# Nanobody mutations at the strand face of a plant subtilisin-like protease domain

How do you grip a run of β-strands where glutamates, hydrophobic side chains and exposed backbone sit side by side? Each calls for different chemistry, and any polar group a binder buries needs a partner to replace the water it loses. The target here is a subtilisin-like protease fibronectin type-III domain-containing protein from a flowering plant, and the binder is a nanobody. All structures and changes in binding come from a computer model's assessment of predicted interfaces, with nothing measured.

Target: MAIPSWENLSSNQGPSSFSFNRTVTNVGDANSSYEVEVVEPKRVSVMVKPITLEFTEMNQKKSYQVVFSKEGVGSLEFSEGHIKWYSGSKYEVRSPIAVIFKS

Starting nanobody: QVQLVESGGGLVQAEGSLRLSCLVSGDVTNFQYLGWYRQAPGKQREFVARIYWRGRTKYADSVRGRFTISKDNSKKTLYLQMGSLQPEDTAVYYCRLINNDDYWGQGTQVTVSS

Predicted complex (target, then binder):
């Protein structure tokens, strides 16, 4: 499960939010369930949808959406975090995320 | 469907304490996080604290060491224990739930007098 990737840096988008999609492939147990936990970059809220991915076969592909929202003001800065998908204690997969935003 | 109801706000003297509660009602089987935000008059709403499904917590720098976020899953209740309160903590405090959707409560007023 999970494809390592680096996120595009958030740029001067007019709206207070930005979103993108990811597609992952199950390379672990055929029947598996993954839950999400996000370590947000500074000054953003990160919503992942859906918060659970259910797989019923190996090599099955599923997608999720990541929505970034600004959560305050500050100087221009680069900040890092990650999305973690985990299946019990057996599998844990990190997907790095990063943002730059202007106040 | 999902409702967030805050309580526990009020008037308190500086250096005092308050405990805020947020009752989560509706069908909520899991979530990304529950959190507290606040908005002072004339200011933007700001992050205060979050607690994630697995129990990890995060705090704004301005409240770290003074506030403690916790949850009671059996009572479907989120708490914010606020200590060493200062006039700058005066605000409307909002509960937020992030799962596949983004929910906000109506807020509870906290006023800290000097």
């Amino acid at each position: 499960m999970a494809i390592p990737s680096w996120e595009n840096l958030s740029s001067n988008q007019g709206p207070s939010s930005f979103s993108f999609n990811r597609t992952v492939t199950n390379v672990g147990d055929a029947n598996s369930s993954y839950e999400v936990e996000v370590v947000e970059p500074k000054r953003v809220s990160v919503m992942v949808k859906p918060i659970t991915l259910e797989f019923t076969e190996m090599n099955q592909k599923k997608s999720y959406q990541v929505v970034f929202s600004k959560e305050g003001v500050g100087s221009l800065e680069f900040s890092e975090g990650h999305i973690k998908w985990y299946s019990g204690s057996k599998y844990e997969v990190r997907s790095p995320i990063a943002v730059i935003f202007k106040s | 469907q999902v409702q967030l109801v805050e309580s526990g706000g009020g008037l308190v003297q500086a250096e005092g304490s308050l405990r805020l509660s947020c009752l989560v009602s509706g069908d909520v089987t899991n979530f990304q996080y529950l959190g507290w935000y606040r908005q002072a008059p004339g200011k933007q709403r700001e992050f205060v604290a979050r607690i994630y499904w697995r129990g990890r917590t995060k705090y704004a720098d301005s409240v770290r060491g003074r506030f403690t976020i916790s949850k009671d899953n059996s009572k479907k209740t989120l708490y914010l224990q606020m200590g060493s309160l200062q006039p700058e903590d005066t605000a409307v405090y909002y509960c937020r739930l992030i799962n596949n959707d983004d929910y906000w409560g109506q807020g509870t007023q906290v006023t800290v007098s000097s």

Residues are numbered sequentially along each chain, without an antibody numbering scheme. Each round mutates the best design so far and is compared with it.

## Round 1: asparagine 100 to glutamine

Binder Asn100, in CDR3, hydrogen-bonds to the backbone of target Ile51. Glutamine comes out behind in the prediction. It rests against target Pro50 but loses the hydrogen bond, probably because the longer chain misplaces the amide.

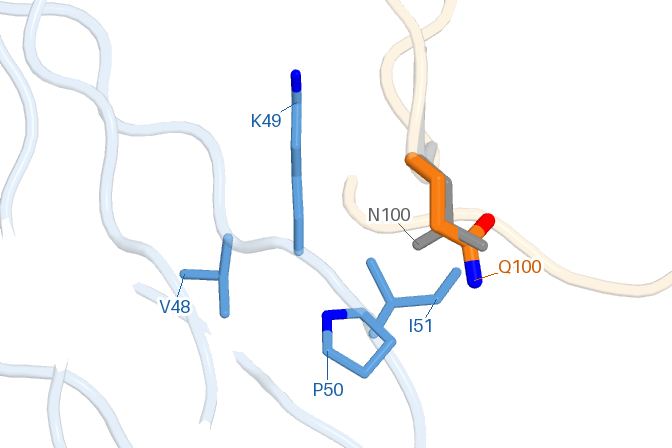
Asparagine 100 to glutamine near target Pro50 and Ile51, with the old side chain gray, the new one orange and target residues blue. Here and below, any dashes link polar atoms that lie close in one sampled model; some don't hold up in repeat predictions, and the text doesn't count them.

## Round 2: phenylalanine 31 to aspartate

In CDR1, binder Phe31 only grazes target Ile51. With aspartate, the design comes out far behind in the prediction. The contact stays marginal, so it explains little; the ring may instead support the loop's shape.

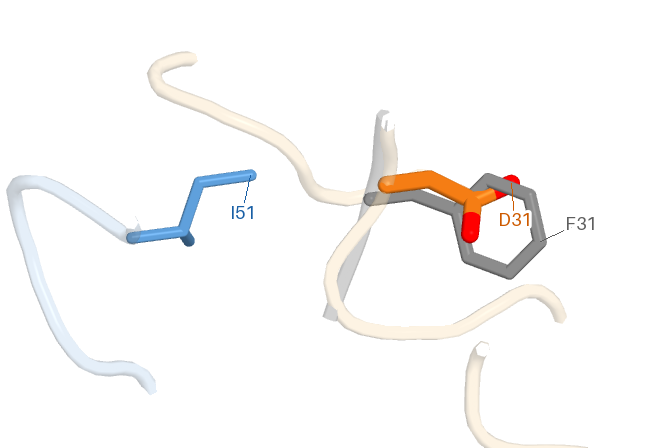
Phenylalanine 31 to aspartate beside target Ile51.

## Round 3: arginine 56 to methionine

Binder Arg56, in CDR2, forms a salt bridge with target Glu37 and a hydrogen bond to the target's Val38 backbone. The prediction puts methionine far behind. It leans on target Val39, which apparently cannot replace those polar bonds.

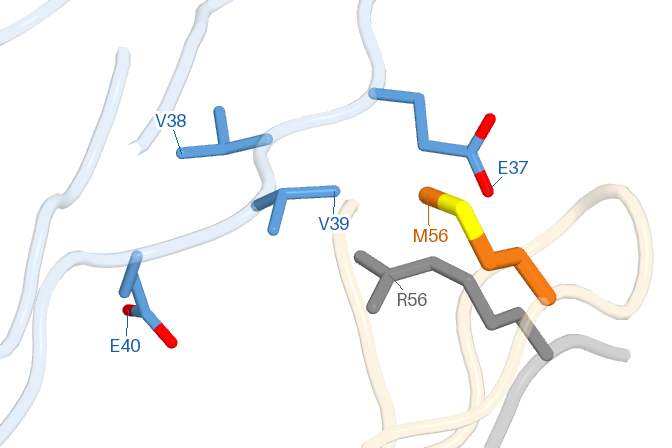
Arginine 56 to methionine along target Glu37, Val38 and Val39.

## Round 4: asparagine 30 to arginine

Binder Asn30, in CDR1, sits against target Ile51. Arginine comes out ahead in the prediction and is carried forward. It keeps that contact, forms a salt bridge with target Glu35 and hydrogen-bonds to target Tyr86. A long chain with a positive tip seems well suited to spanning a hydrophobic residue and an acid.

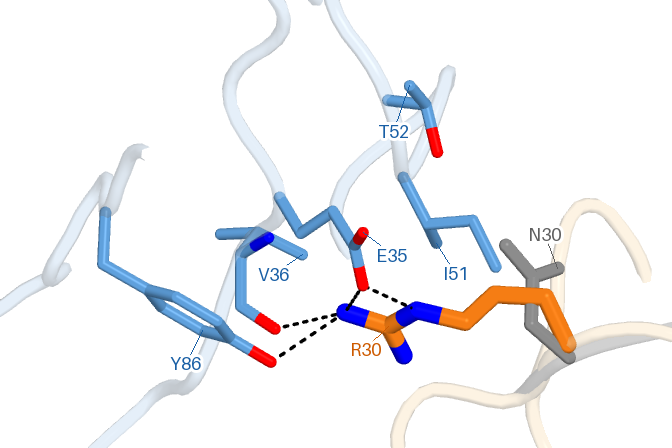
Asparagine 30 to arginine among target Glu35, Ile51 and Tyr86.

## Round 5: asparagine 99 to arginine

Binder Asn99, in CDR3, brushes target Met47, Val48 and Ile51. This mutation lands behind in the prediction. Arginine touches the same residues just as lightly, while binder Tyr52 loses its packing on target Glu37, a possible indirect cost.

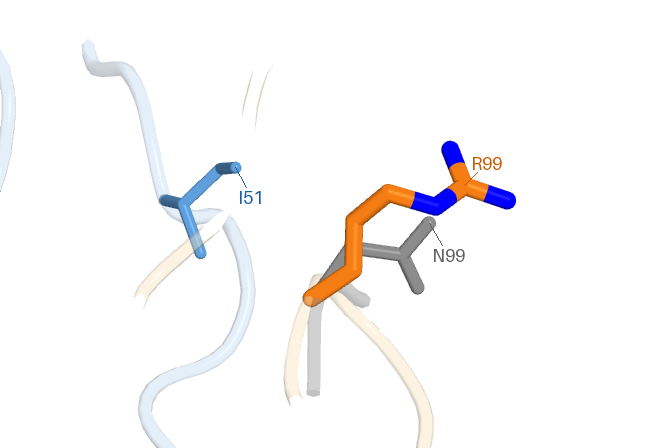
Asparagine 99 to arginine near target Ile51.

## Round 6: arginine 30 to asparagine, asparagine 100 to aspartate, aspartate 101 to glycine

Binder Arg30 engages target Glu35, Ile51 and Tyr86; binder Asn100 meets target Pro50 and the Ile51 backbone; binder Asp101 skims target Met47. Together, the mutations come out behind in the prediction. Asp100 preserves its predecessor's contacts, Gly101 makes no lasting ones, and Asn30 keeps only Ile51. Undoing round 4 is a likely cost, though the others may contribute.

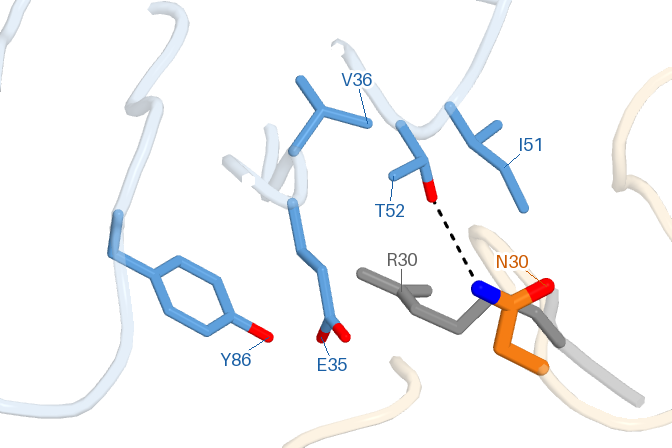
Arginine 30 to asparagine near target Glu35, Ile51 and Tyr86.

## Round 7: lysine 58 to tyrosine

Binder Lys58, in CDR2, lies just within reach of target Glu40 and Pro41. Tyrosine falls behind in the prediction. It only grazes target Lys42, and the binder loses contacts with target Glu37, Glu40 and Glu71, suggesting a poorer fit against the acids in this design.

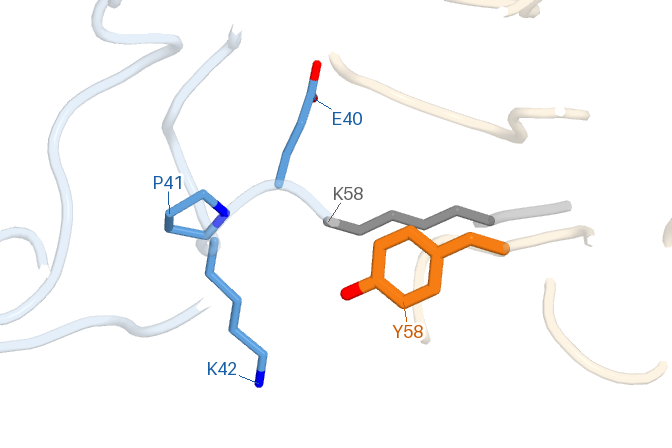
Lysine 58 to tyrosine beside target Glu40, Pro41 and Lys42.

## Round 8: phenylalanine 31 to isoleucine, tyrosine 33 to lysine, arginine 56 to lysine

Binder Phe31 brushes target Ile51, binder Tyr33 in CDR1 hydrogen-bonds to target Ser45, and binder Arg56 holds target Glu37 and Val38. The combination comes out far behind in the prediction. The model cannot place it reliably on the target, so there are no contacts to interpret and no single mutation to blame.

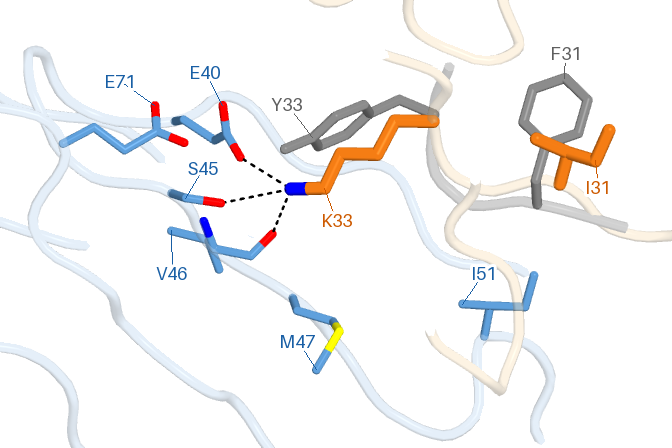
Tyrosine 33 to lysine and phenylalanine 31 to isoleucine, with target Ser45, Met47 and Ile51.

## Round 9: arginine 30 to serine

Binder Arg30 spans target Glu35, Ile51 and Tyr86. The prediction places serine behind. Only a faint contact with Ile51 survives, presumably because serine lacks both the reach and the charge to engage Glu35.

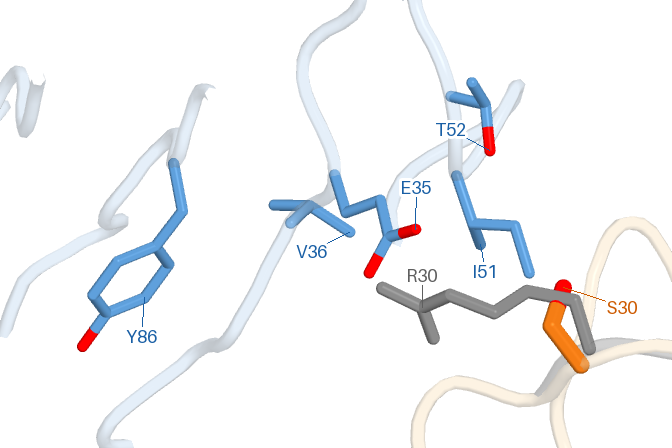
Arginine 30 to serine near target Glu35, Ile51 and Tyr86.

## Round 10: lysine 58 to tyrosine, isoleucine 98 to tryptophan, asparagine 99 to arginine

Binder Ile98, in CDR3, rests on target Met47. Binder Lys58 lightly touches target Glu40 and Pro41, as binder Asn99 does target Met47, Val48 and Ile51. This trio comes out ahead in the prediction, and all three are kept.

Trp98 covers Met47 and Val48 and hydrogen-bonds to the Val48 backbone. Tyr58 packs against Glu40 and bonds to its backbone, while Arg99 settles on Ile51. Binder Tyr33 trades its bond to target Ser45 for packing on Met47. Tyr58 and Arg99 each fell behind alone, so their effects may depend on their company.

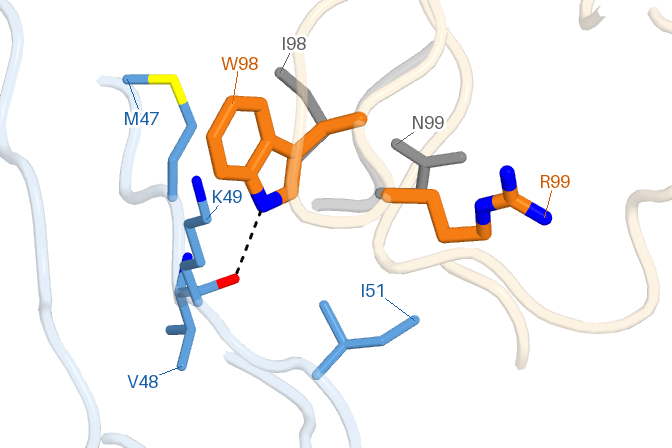
Isoleucine 98 to tryptophan and asparagine 99 to arginine over target Met47, Val48 and Ile51.

## Round 11: phenylalanine 31 to methionine

Binder Phe31 still makes only glancing contact with target Ile51. Methionine comes out far behind in the prediction. It touches Ile51 no more firmly, and its binder neighbors Arg30 and Gln32 lose packing on target Glu35 and Val36, respectively. Perhaps the loop needs the ring's shape, beyond simple hydrophobicity.

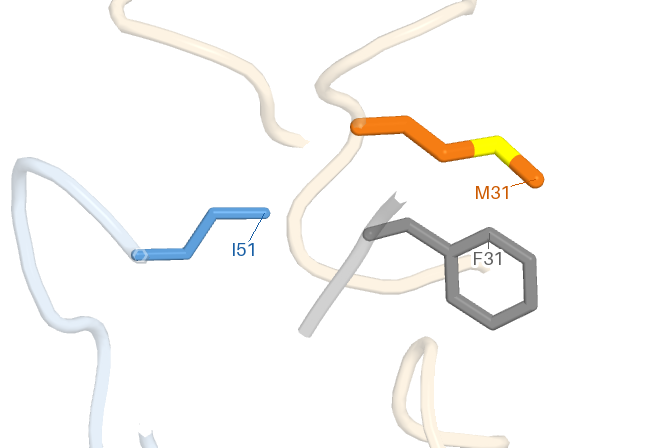
Phenylalanine 31 to methionine beside target Ile51.

## Round 12: arginine 54 to lysine

Binder Arg54, in CDR2, lies against target Glu37 and Tyr86. Lysine comes out about level in the prediction and is not adopted. It retains the Tyr86 contact, so either long, basic side chain seems adequate.

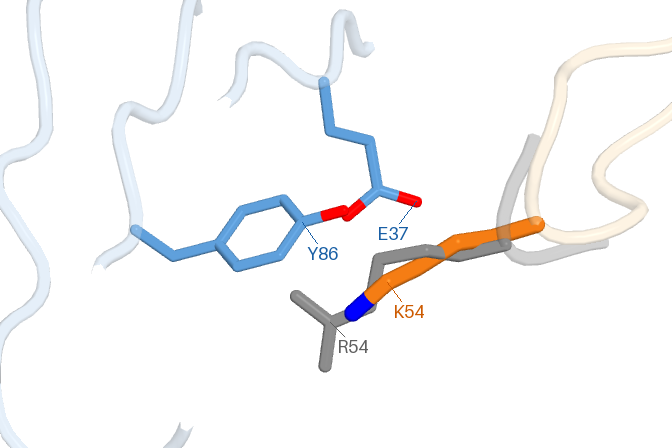
Arginine 54 to lysine near target Glu37 and Tyr86.

## Round 13: arginine 30 to glycine

Binder Arg30 now packs against target Glu35 and forms a salt bridge with it. Glycine leaves the design behind in the prediction. Just a trace of contact with target Ile51 is left, again pointing to the value of reaching Glu35.

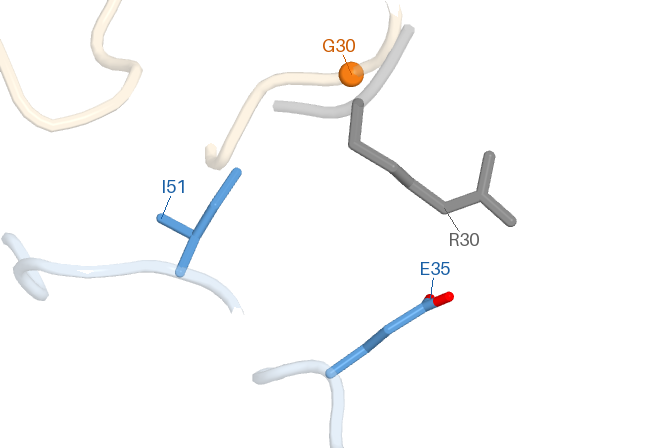
Arginine 30 to glycine near target Glu35 and Ile51.

## Round 14: tryptophan 98 to isoleucine

Binder Trp98 covers target Met47 and Val48 and bonds to the Val48 backbone. The reversion comes out far behind in the prediction. Isoleucine reaches only Met47, and binder Gln32 and Tyr33 lose packing too. This isolates one mutation from round 10: tryptophan matters here, probably through both its broad ring and its NH donor.

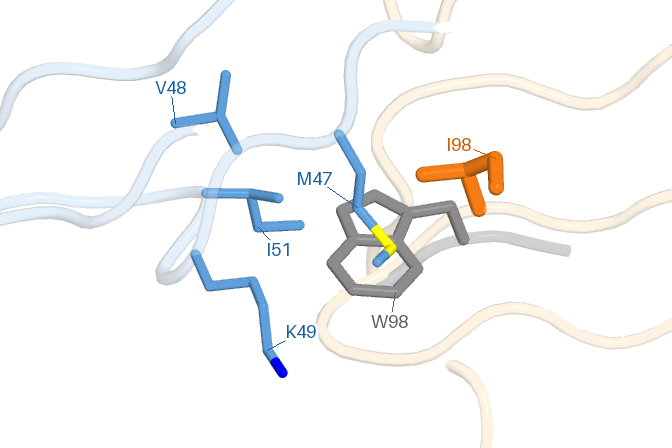
Tryptophan 98 to isoleucine over target Met47 and Val48.

## Round 15: tyrosine 33 to methionine

Binder Tyr33 rests on target Met47. The prediction has methionine roughly even, so tyrosine stays. Met33 makes the same contact, suggesting that a nonpolar chain can do this job without a ring.

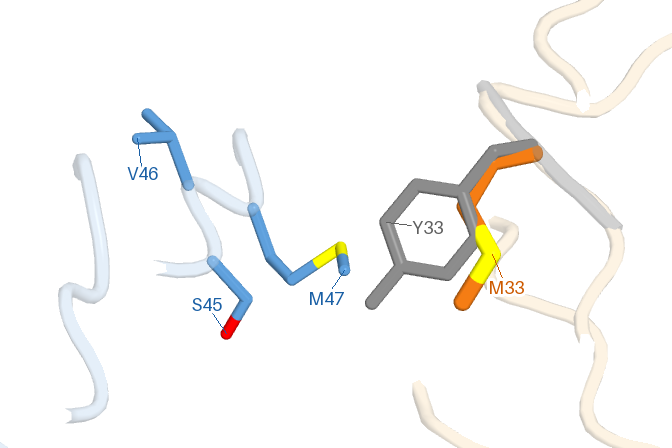
Tyrosine 33 to methionine beside target Met47.

## Round 16: tyrosine 33 to phenylalanine

Binder Tyr33 packs against target Met47, with no hydrogen bond to the target. Phenylalanine comes out ahead in the prediction and joins the best design so far. The contacts are unchanged and do not explain the gain. Shedding an unpaired hydroxyl while keeping the ring may help, whereas methionine gives up both.

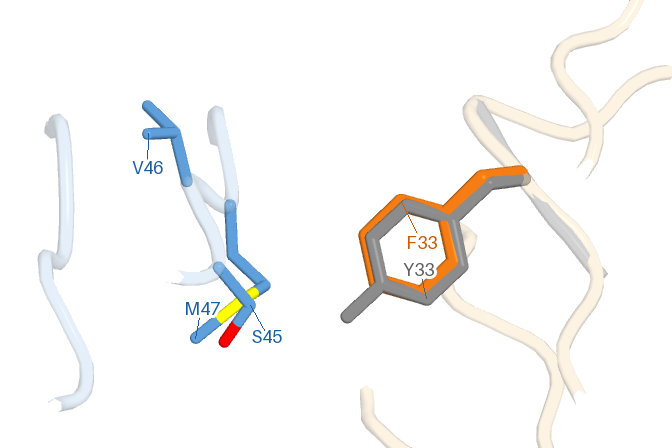
Tyrosine 33 to phenylalanine near target Ser45 and Met47.

## Round 17: asparagine 100 to aspartate

Binder Asn100 packs against target Lys49 and Pro50, bonding to Lys49 through its own backbone and to the target's Ile51 backbone. Aspartate comes out neither ahead nor behind in the prediction, and asparagine stays. Those contacts all persist, though binder Asp101 loses its salt bridge to Lys49. With glutamine behind earlier, length seems to matter more than charge.

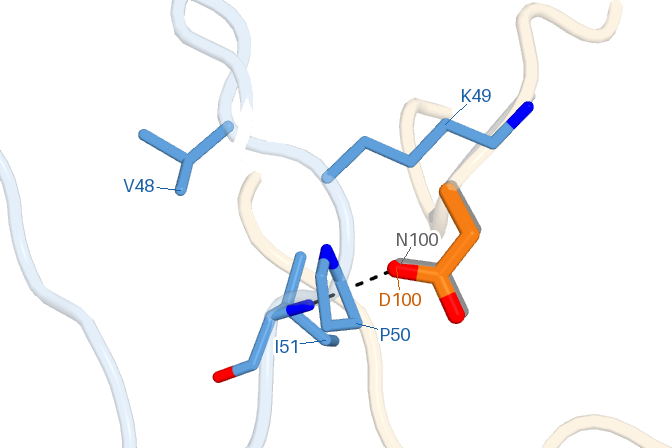
Asparagine 100 to aspartate along target Lys49, Pro50 and Ile51.

## Round 18: tryptophan 98 to glycine

Binder Trp98 lies across target Met47 and Val48, bonded to the latter's backbone. Glycine drops far behind in the prediction. It scarcely reaches Met47, and binder Gln32 loses packing on target Val36 and Val48, suggesting that the indole also supports nearby contacts.

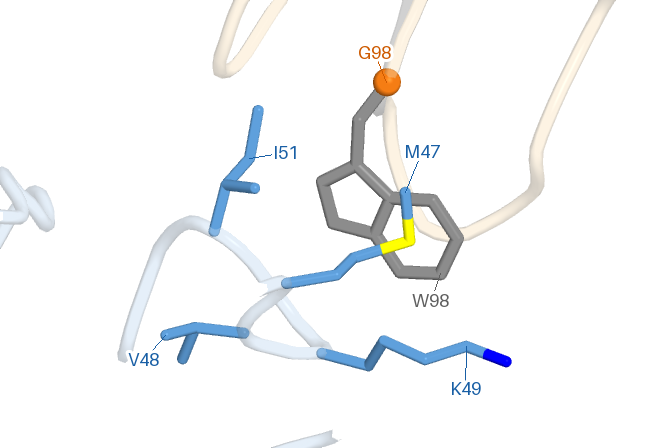
Tryptophan 98 to glycine over target Met47 and Val48.

## Round 19: glutamine 32 to tryptophan, arginine 54 to lysine, tryptophan 98 to tyrosine

Binder Gln32, in CDR1, touches target Val36 and Val48 and bonds to the target backbone at Val46 and Val48. Binder Arg54 rests on target Tyr86, and binder Trp98 holds target Met47 and Val48. The set comes out behind in the prediction.

Trp32 packs more widely and Lys54 pairs with target Glu37, but binder Arg56 loses its bridge to that acid and Tyr98 touches only Met47. Neither Trp32 nor Tyr98 bonds to the Val48 backbone. That loss may outweigh the added packing, though the mutations' effects cannot be separated.

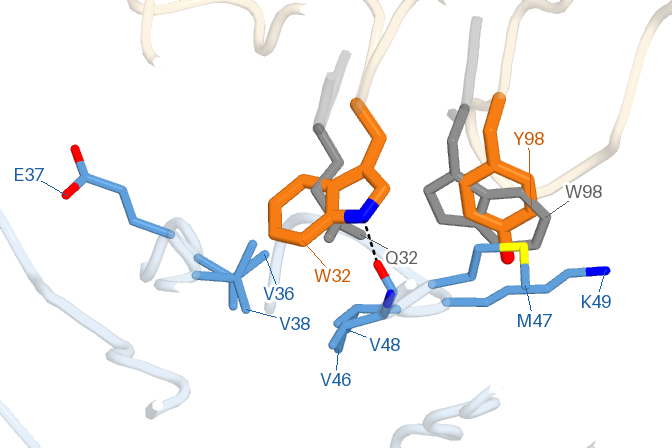
Glutamine 32 to tryptophan and tryptophan 98 to tyrosine near target Val36, Val46, Met47 and Val48.

## The resulting design

The overall best is the round 16 design, carrying Arg30, Phe33, Tyr58, Trp98 and Arg99. It comes out far ahead of the starting nanobody in the prediction, with a confidently modelled interface.

Final nanobody: QVQLVESGGGLVQAEGSLRLSCLVSGDVTRFQFLGWYRQAPGKQREFVARIYWRGRTYYADSVRGRFTISKDNSKKTLYLQMGSLQPEDTAVYYCRLWRNDDYWGQGTQVTVSS

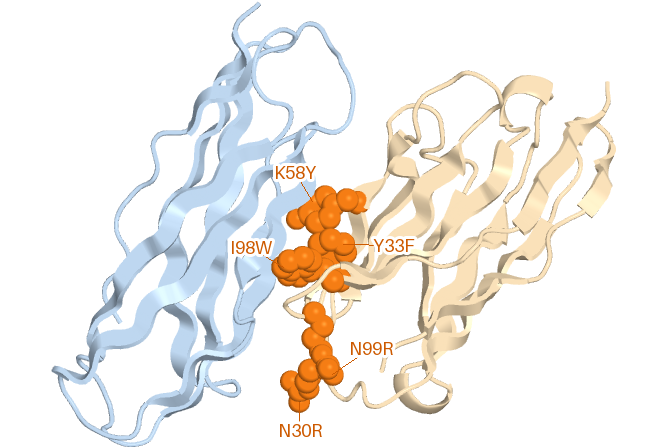
The final complex, with the target pale blue, the binder pale orange and side chains that differ from the start as orange spheres.

## What this target wants from a binder

Around target Met47 and Val48, the predictions favor nonpolar cover combined with backbone hydrogen bonds: binder Trp98 and Phe33, with Gln32 bonding to the strand alongside. Near target Pro50 and Ile51, they favor a short asparagine or aspartate at binder position 100.

For the target's acids, they favor long, positive side chains: binder Arg30 for Glu35 and Arg56 for Glu37. In the model, binder Arg50 also pairs with target Glu40 and Glu71, and binder Arg96 with Glu71, though neither is tested by mutation. Binder position 54 accepts arginine or lysine, while Tyr58 and Arg99 come out ahead only together with Trp98.

The predictions argue against shrinking binder residues 30 or 98, swapping Arg56 for a nonpolar chain, or lengthening residue 100. They also favor keeping binder Phe31, although it hardly meets the target.